Mutating an antibody Fv against a MarR-type helix-turn-helix protein

The antibody covered a mostly helical surface, where small and nonpolar side chains lay among arginines. It belonged to an HTH MarR-type domain-containing protein from Actinomycetes.

Target: MTTTPTVNPQIIGQAENAHKPLMARVLAPTGLTFHQWVTLNLTAANGGTVERELLVGRLTGALKIDDSAALQAITGLIDSALLEAQPATVELTDAGQARYREIRASIDEVMARVYRDIPAEDLAAAGRVLTLITARLNAEAAA

Starting antibody: VH: QVQLVQSGPEVKKPGTSMKISCKASGFDLYGYTVQWVRQARGQRLEWIGWIGISYDIKNYAQKFQERVTITRDMSTSTAYMELSSLRSEDTAVYYCAALLQELVDVEYWGQGTLVTVSS VL: DIQMTQSPSSLSASVGDRVTITCRASQSISGYLNWYQQKPGRAPKLLIYAAEFLGSGVPSRFSGSGSGTDFTLTISSLQPEDFATYYCQQIYSEPYTFGQGTKLEIK

Structures and outcomes alike came from computation, not from an assay. Numbering runs sequentially along each chain. Antibody residues are marked heavy or light, and all others are the target's. The best design so far served as each trial's parent sequence.

The first trial evaluated heavy S to A at position 54, E to D at 102 and V to I at 104, with light I to L at 91, and the result was predicted to bind more loosely than the parent sequence. Heavy A54 lacked the hydroxyl that had bonded to D108. The shorter heavy D102 still hydrogen-bonded to N41 but lost the salt bridge to R104. The other mutations preserved their contacts, so these polar losses were plausible causes.

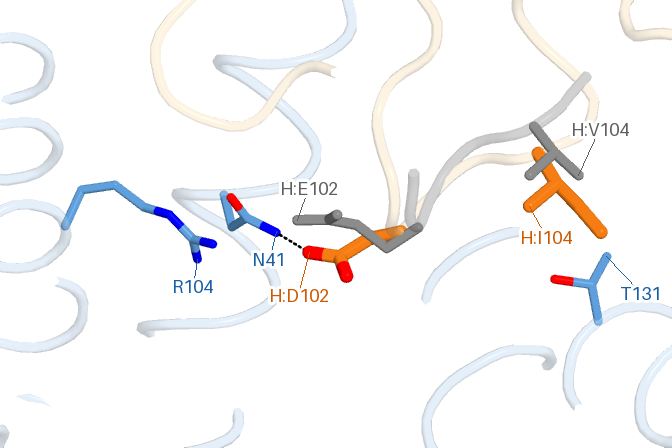
Heavy E to D at 102 and V to I at 104 near N41, R104 and T131, with old side chains gray, new ones orange and target residues blue. Throughout, dashed lines are the polar contacts of just the one model drawn; a bond that most other predictions lack is treated as absent in the text.

The next variant carried heavy Q to L at position 101, V to H at 104 and V to E at 106, with light F to W at 53. It was modelled as the weaker binder. Heavy E106 gained a salt bridge to R58, but the bulkier light W53 no longer lay against R136, and heavy E102 lost its bond to N41. An added charge pair thus did not guarantee improvement.

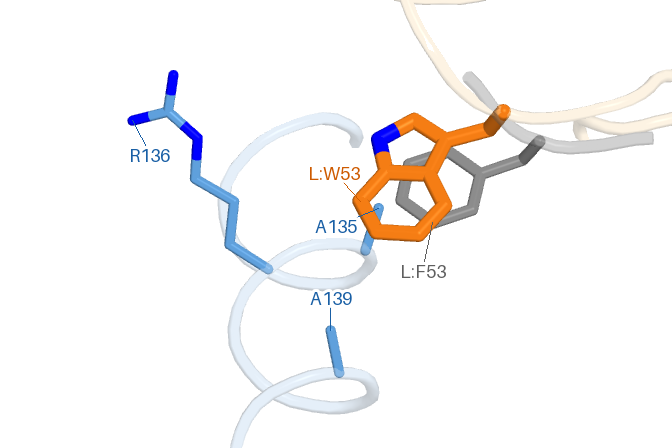
Light F to W at 53, with A135, R136 and A139.

For heavy L to M at position 100 and L to F at 103, with light G to E at 31, the prediction was that binding improved. Heavy M100 stayed against A45, while the broad ring of heavy F103 exchanged A45 for L42 and A62 and kept R58. Light E31 reached L132 and formed a salt bridge with R136, both of which glycine had only grazed. Either gain may have helped, and all three mutations entered the parent sequence.

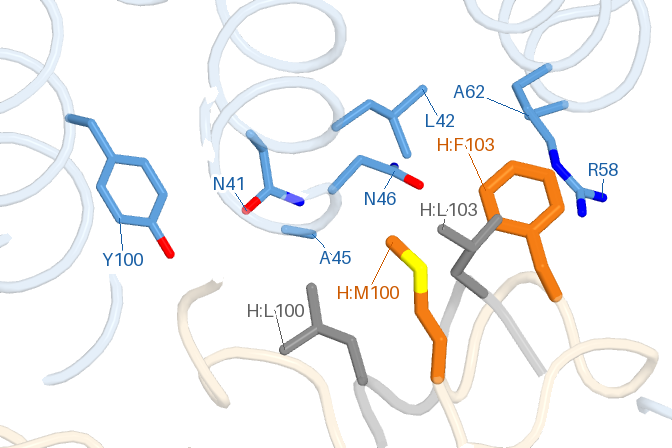
Heavy L to F at 103 and L to M at 100, with L42, A45, R58 and A62.

According to the prediction, a variant with heavy F to I at position 27 and I to V at 57, plus light Y to L at 32, bound far worse than the parent sequence. Heavy I27 touched G47 instead of A45, and the shorter heavy V57 lost A120 and L123. Light L32 still met R128 and L132, though without an aromatic face to offer the arginine. Each side chain had shrunk, suggesting a poorer fit.

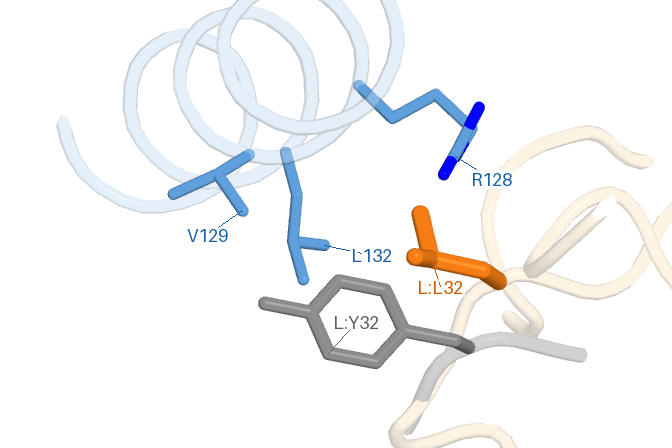
Light Y to L at 32, with R128, V129 and L132.

With heavy S to A at position 54 and light E to D at 31, Y to R at 32 and S to N at 56, computed binding strength fell far below that of the parent sequence. No reliable bound arrangement emerged, so new contacts could not be read. Placing arginine where tyrosine had rested against the positive R128 may have caused repulsion.

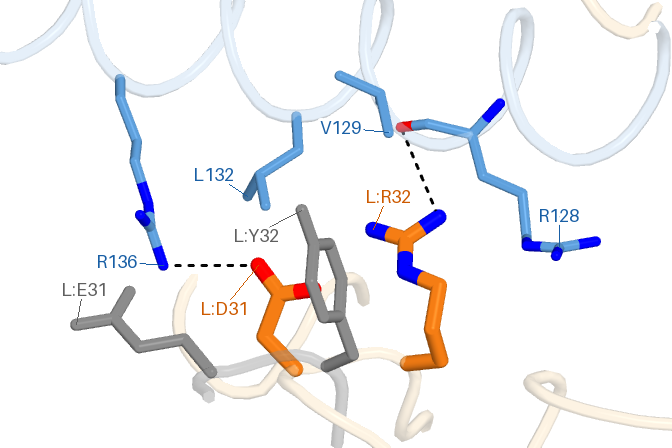
Light Y to R at 32 and E to D at 31, with R128, L132 and R136.

Heavy D to M at position 28, with light E to L at 31 and I to T at 91, rendered the antibody a less potent binder in the model. Heavy M28 and light L31 kept contact with Y100 and L132, respectively, but could not replace the acids' salt bridges to R104 and R136. Light T91 also lost a backbone hydrogen bond to R128. Nonpolar contact apparently did not repay these losses.

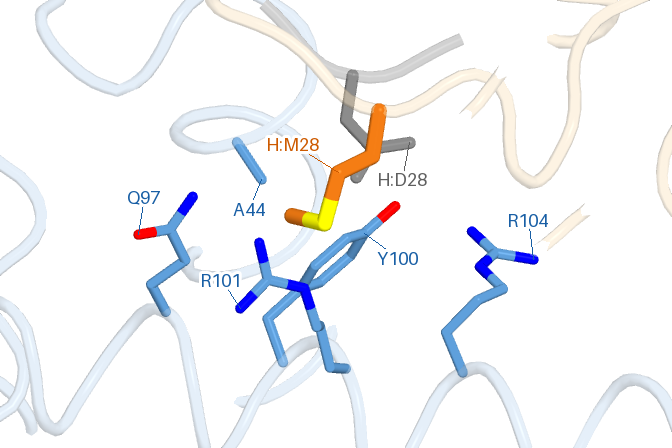
Heavy D to M at 28, with Q97, Y100 and R104.

Next under evaluation were heavy Y to W at position 30 and S to N at 54, with light Y to W at 92, and predicted binding was about as tight as before. Heavy W30 left Y100, spread across W37, R104 and I107, and hydrogen-bonded to D108, while heavy N54 made no lasting contact. Light W92 kept the backbone bond to R128. The broader contact brought no evident benefit, and the parent sequence stood.

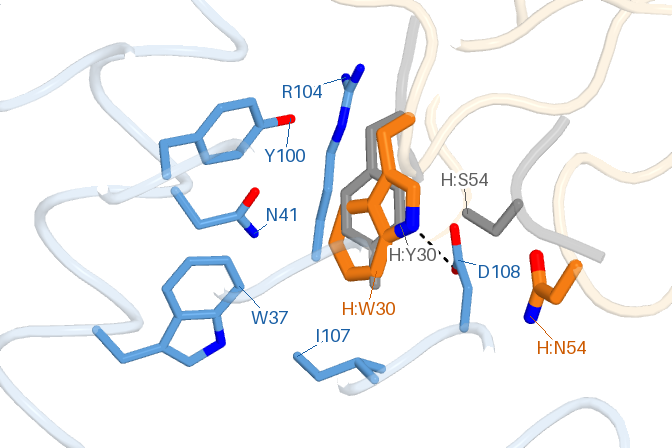
Heavy Y to W at 30 and S to N at 54, with W37, R104, I107 and D108.

A variant built with heavy F to Q at position 27, W to L at 50 and Y to S at 108 was predicted to be weaker than its parent sequence. Heavy Q27 met G47 in place of A45, heavy L50 lost the tryptophan's contact with A120, and heavy S108 no longer brushed N46. The bridge from heavy D28 to R104 also disappeared. No single loss could be blamed.

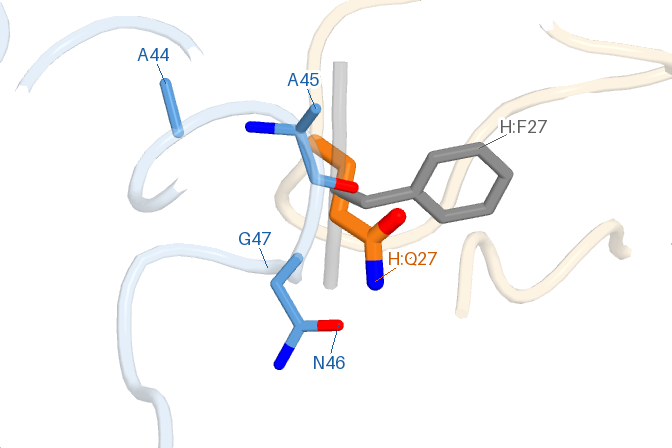
Heavy F to Q at 27, with A44, A45 and G47.

For heavy Y to F at position 32, S to D at 54 and E to F at 102, with light Y to D at 92, modelled binding improved. Heavy E102 had by now only grazed N41, whereas phenylalanine lay against V38, L42 and A62, plausibly a better match for that nonpolar patch. Heavy F32 traded a hydrogen bond to the A45 backbone for nonpolar contact. Heavy D54 remained marginal, and light D92 kept the backbone bond to R128. All four mutations were carried forward.

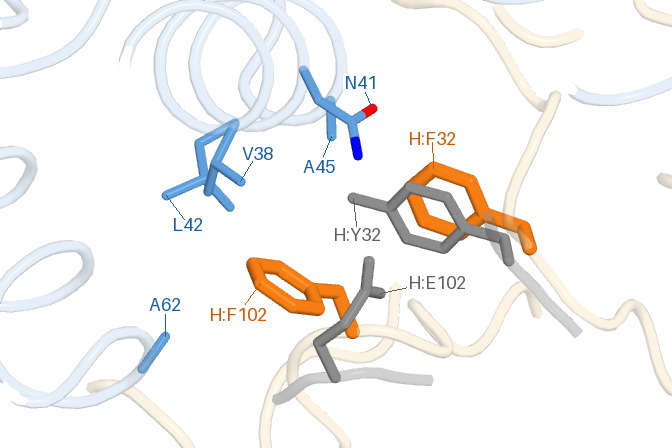
Heavy E to F at 102 and Y to F at 32, with V38, L42, A45 and A62.

The prediction for heavy G to T at position 26, Y to N at 30 and D to H at 54 differed little from that for the parent sequence, which was retained. Heavy T26 settled against G47, heavy N30 gave up the ring's contact with R104, and heavy H54 only skimmed D108. Heavy D28 also lost its salt bridge. The contacts did not explain why these losses were tolerated.

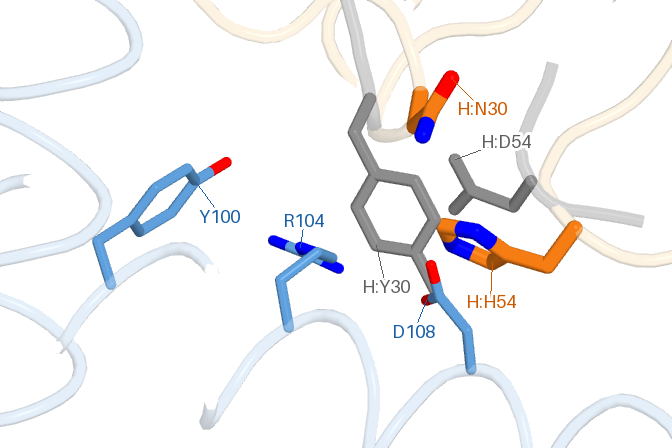
Heavy Y to N at 30 and D to H at 54, with Y100, R104 and D108.

Computed binding seemed weaker with heavy F to V at position 27, Y to S at 30 and Y to H at 55. Heavy V27 gained contact with A45, but heavy S30 hardly reached R104 or D108, and the heavy D28 bridge broke. Heavy H55 kept Y115 while exchanging M111 for A112. Since similar losses around R104 had just been tolerated, the mutations at heavy 55 or 27 may have mattered.

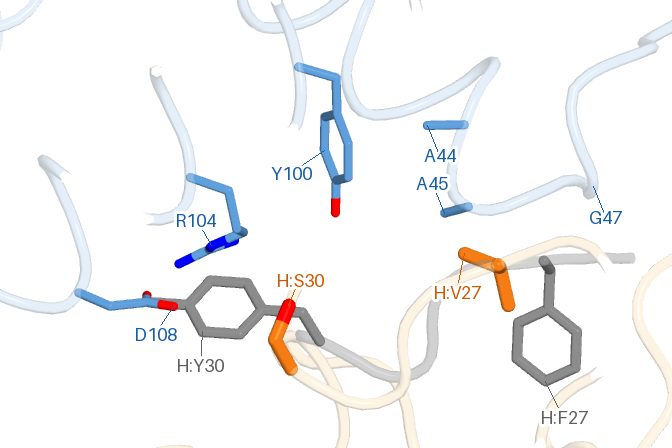
Heavy Y to S at 30 and F to V at 27, with A45, R104 and D108.

Heavy G to R at position 26, with light S to I at 30 and Y to F at 49, left predicted potency about unchanged, and none was kept. Heavy R26 and light I30 merely brushed the target, consistent with peripheral positions. Light F49 gave up the tyrosine's contact with T131 and grazed A135.

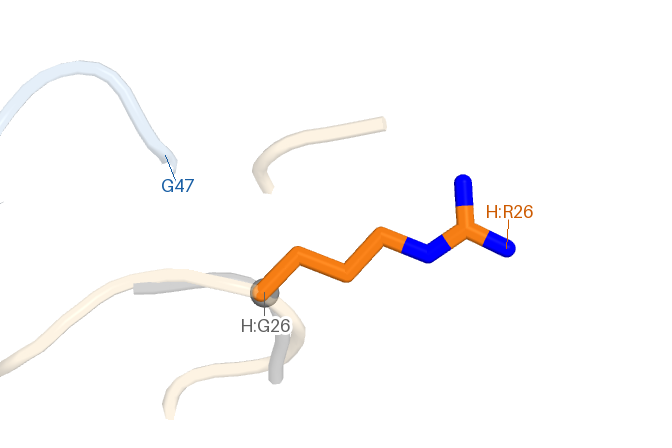
Heavy G to R at 26, beside G47.

Another trial evaluated heavy F to Q at position 27, N to L at 59 and F to Y at 103, with light E to D at 31. Expected binding matched that of the parent sequence, which remained in place. Heavy Y103 kept L42 and R58, losing A62 but hydrogen-bonding to the R58 backbone. Light D31 still bridged to R136, heavy Q27 met A44 and G47, and heavy L59 added E121 to A120. Conserving the ring and the charge probably preserved the fit.

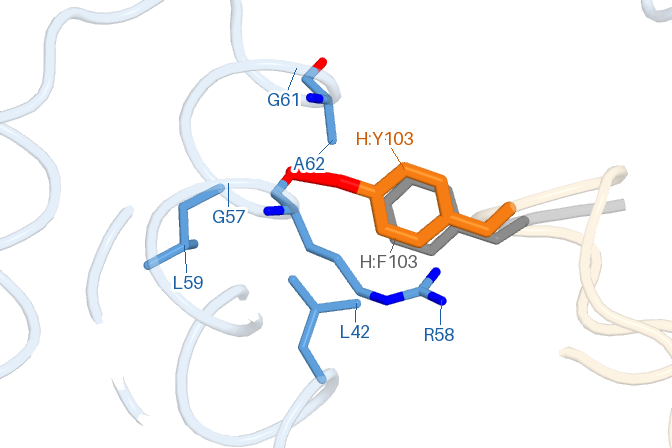
Heavy F to Y at 103, with L42, R58 and A62.

The variant with heavy D to N at position 28, Y to M at 30 and M to Q at 100, plus light Y to H at 49, was predicted to be a much weaker binder. Neutral heavy N28 lost Y100 and the bridge to R104, although heavy D54 picked up that arginine. Heavy M30 exchanged D108 for Y100, polar heavy Q100 largely withdrew from A45, and light H49 lost T131. The losses may have compounded.

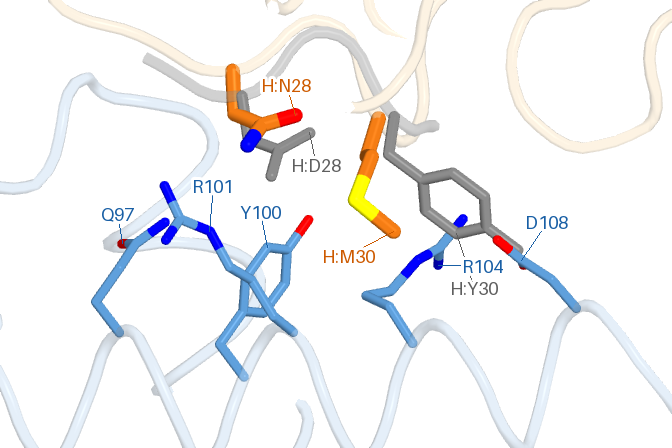
Heavy Y to M at 30 and D to N at 28, with Y100, R104 and D108.

The best design came from the ninth trial. It was predicted to bind far better than the starting antibody, with moderate confidence in its interface.

Final antibody: VH: QVQLVQSGPEVKKPGTSMKISCKASGFDLYGFTVQWVRQARGQRLEWIGWIGIDYDIKNYAQKFQERVTITRDMSTSTAYMELSSLRSEDTAVYYCAALMQFFVDVEYWGQGTLVTVSS VL: DIQMTQSPSSLSASVGDRVTITCRASQSISEYLNWYQQKPGRAPKLLIYAAEFLGSGVPSRFSGSGSGTDFTLTISSLQPEDFATYYCQQIDSEPYTFGQGTKLEIK

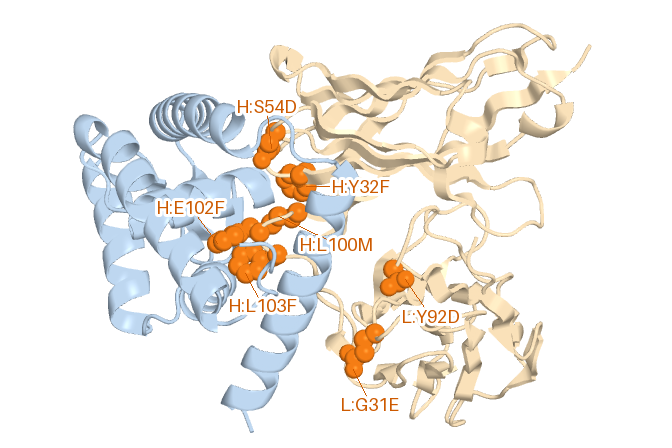
The whole final complex, with the target pale blue, the antibody pale orange and side chains that differ from the start as orange spheres.

Because mutations came in groups, preferences at single positions remained inferences. The predictions favored aromatic rings at heavy 102 and 103 over V38, L42 and A62, and nonpolar side chains at heavy 32 and 100 against A45. They favored acids facing arginines: light 31 at R136, heavy 28 at R104 and the unvaried heavy D105 at R58. Light Y32 and F53 covered the helix from R128 to R136, while heavy W50, Y55 and I57 covered the stretch from M111 to L123. Light 92, bonding through its backbone, accepted varied side chains. The predictions argued against neutralizing the acids at heavy 28 and light 31, shrinking heavy 50, 55 or 57, and replacing light Y32 with leucine or arginine.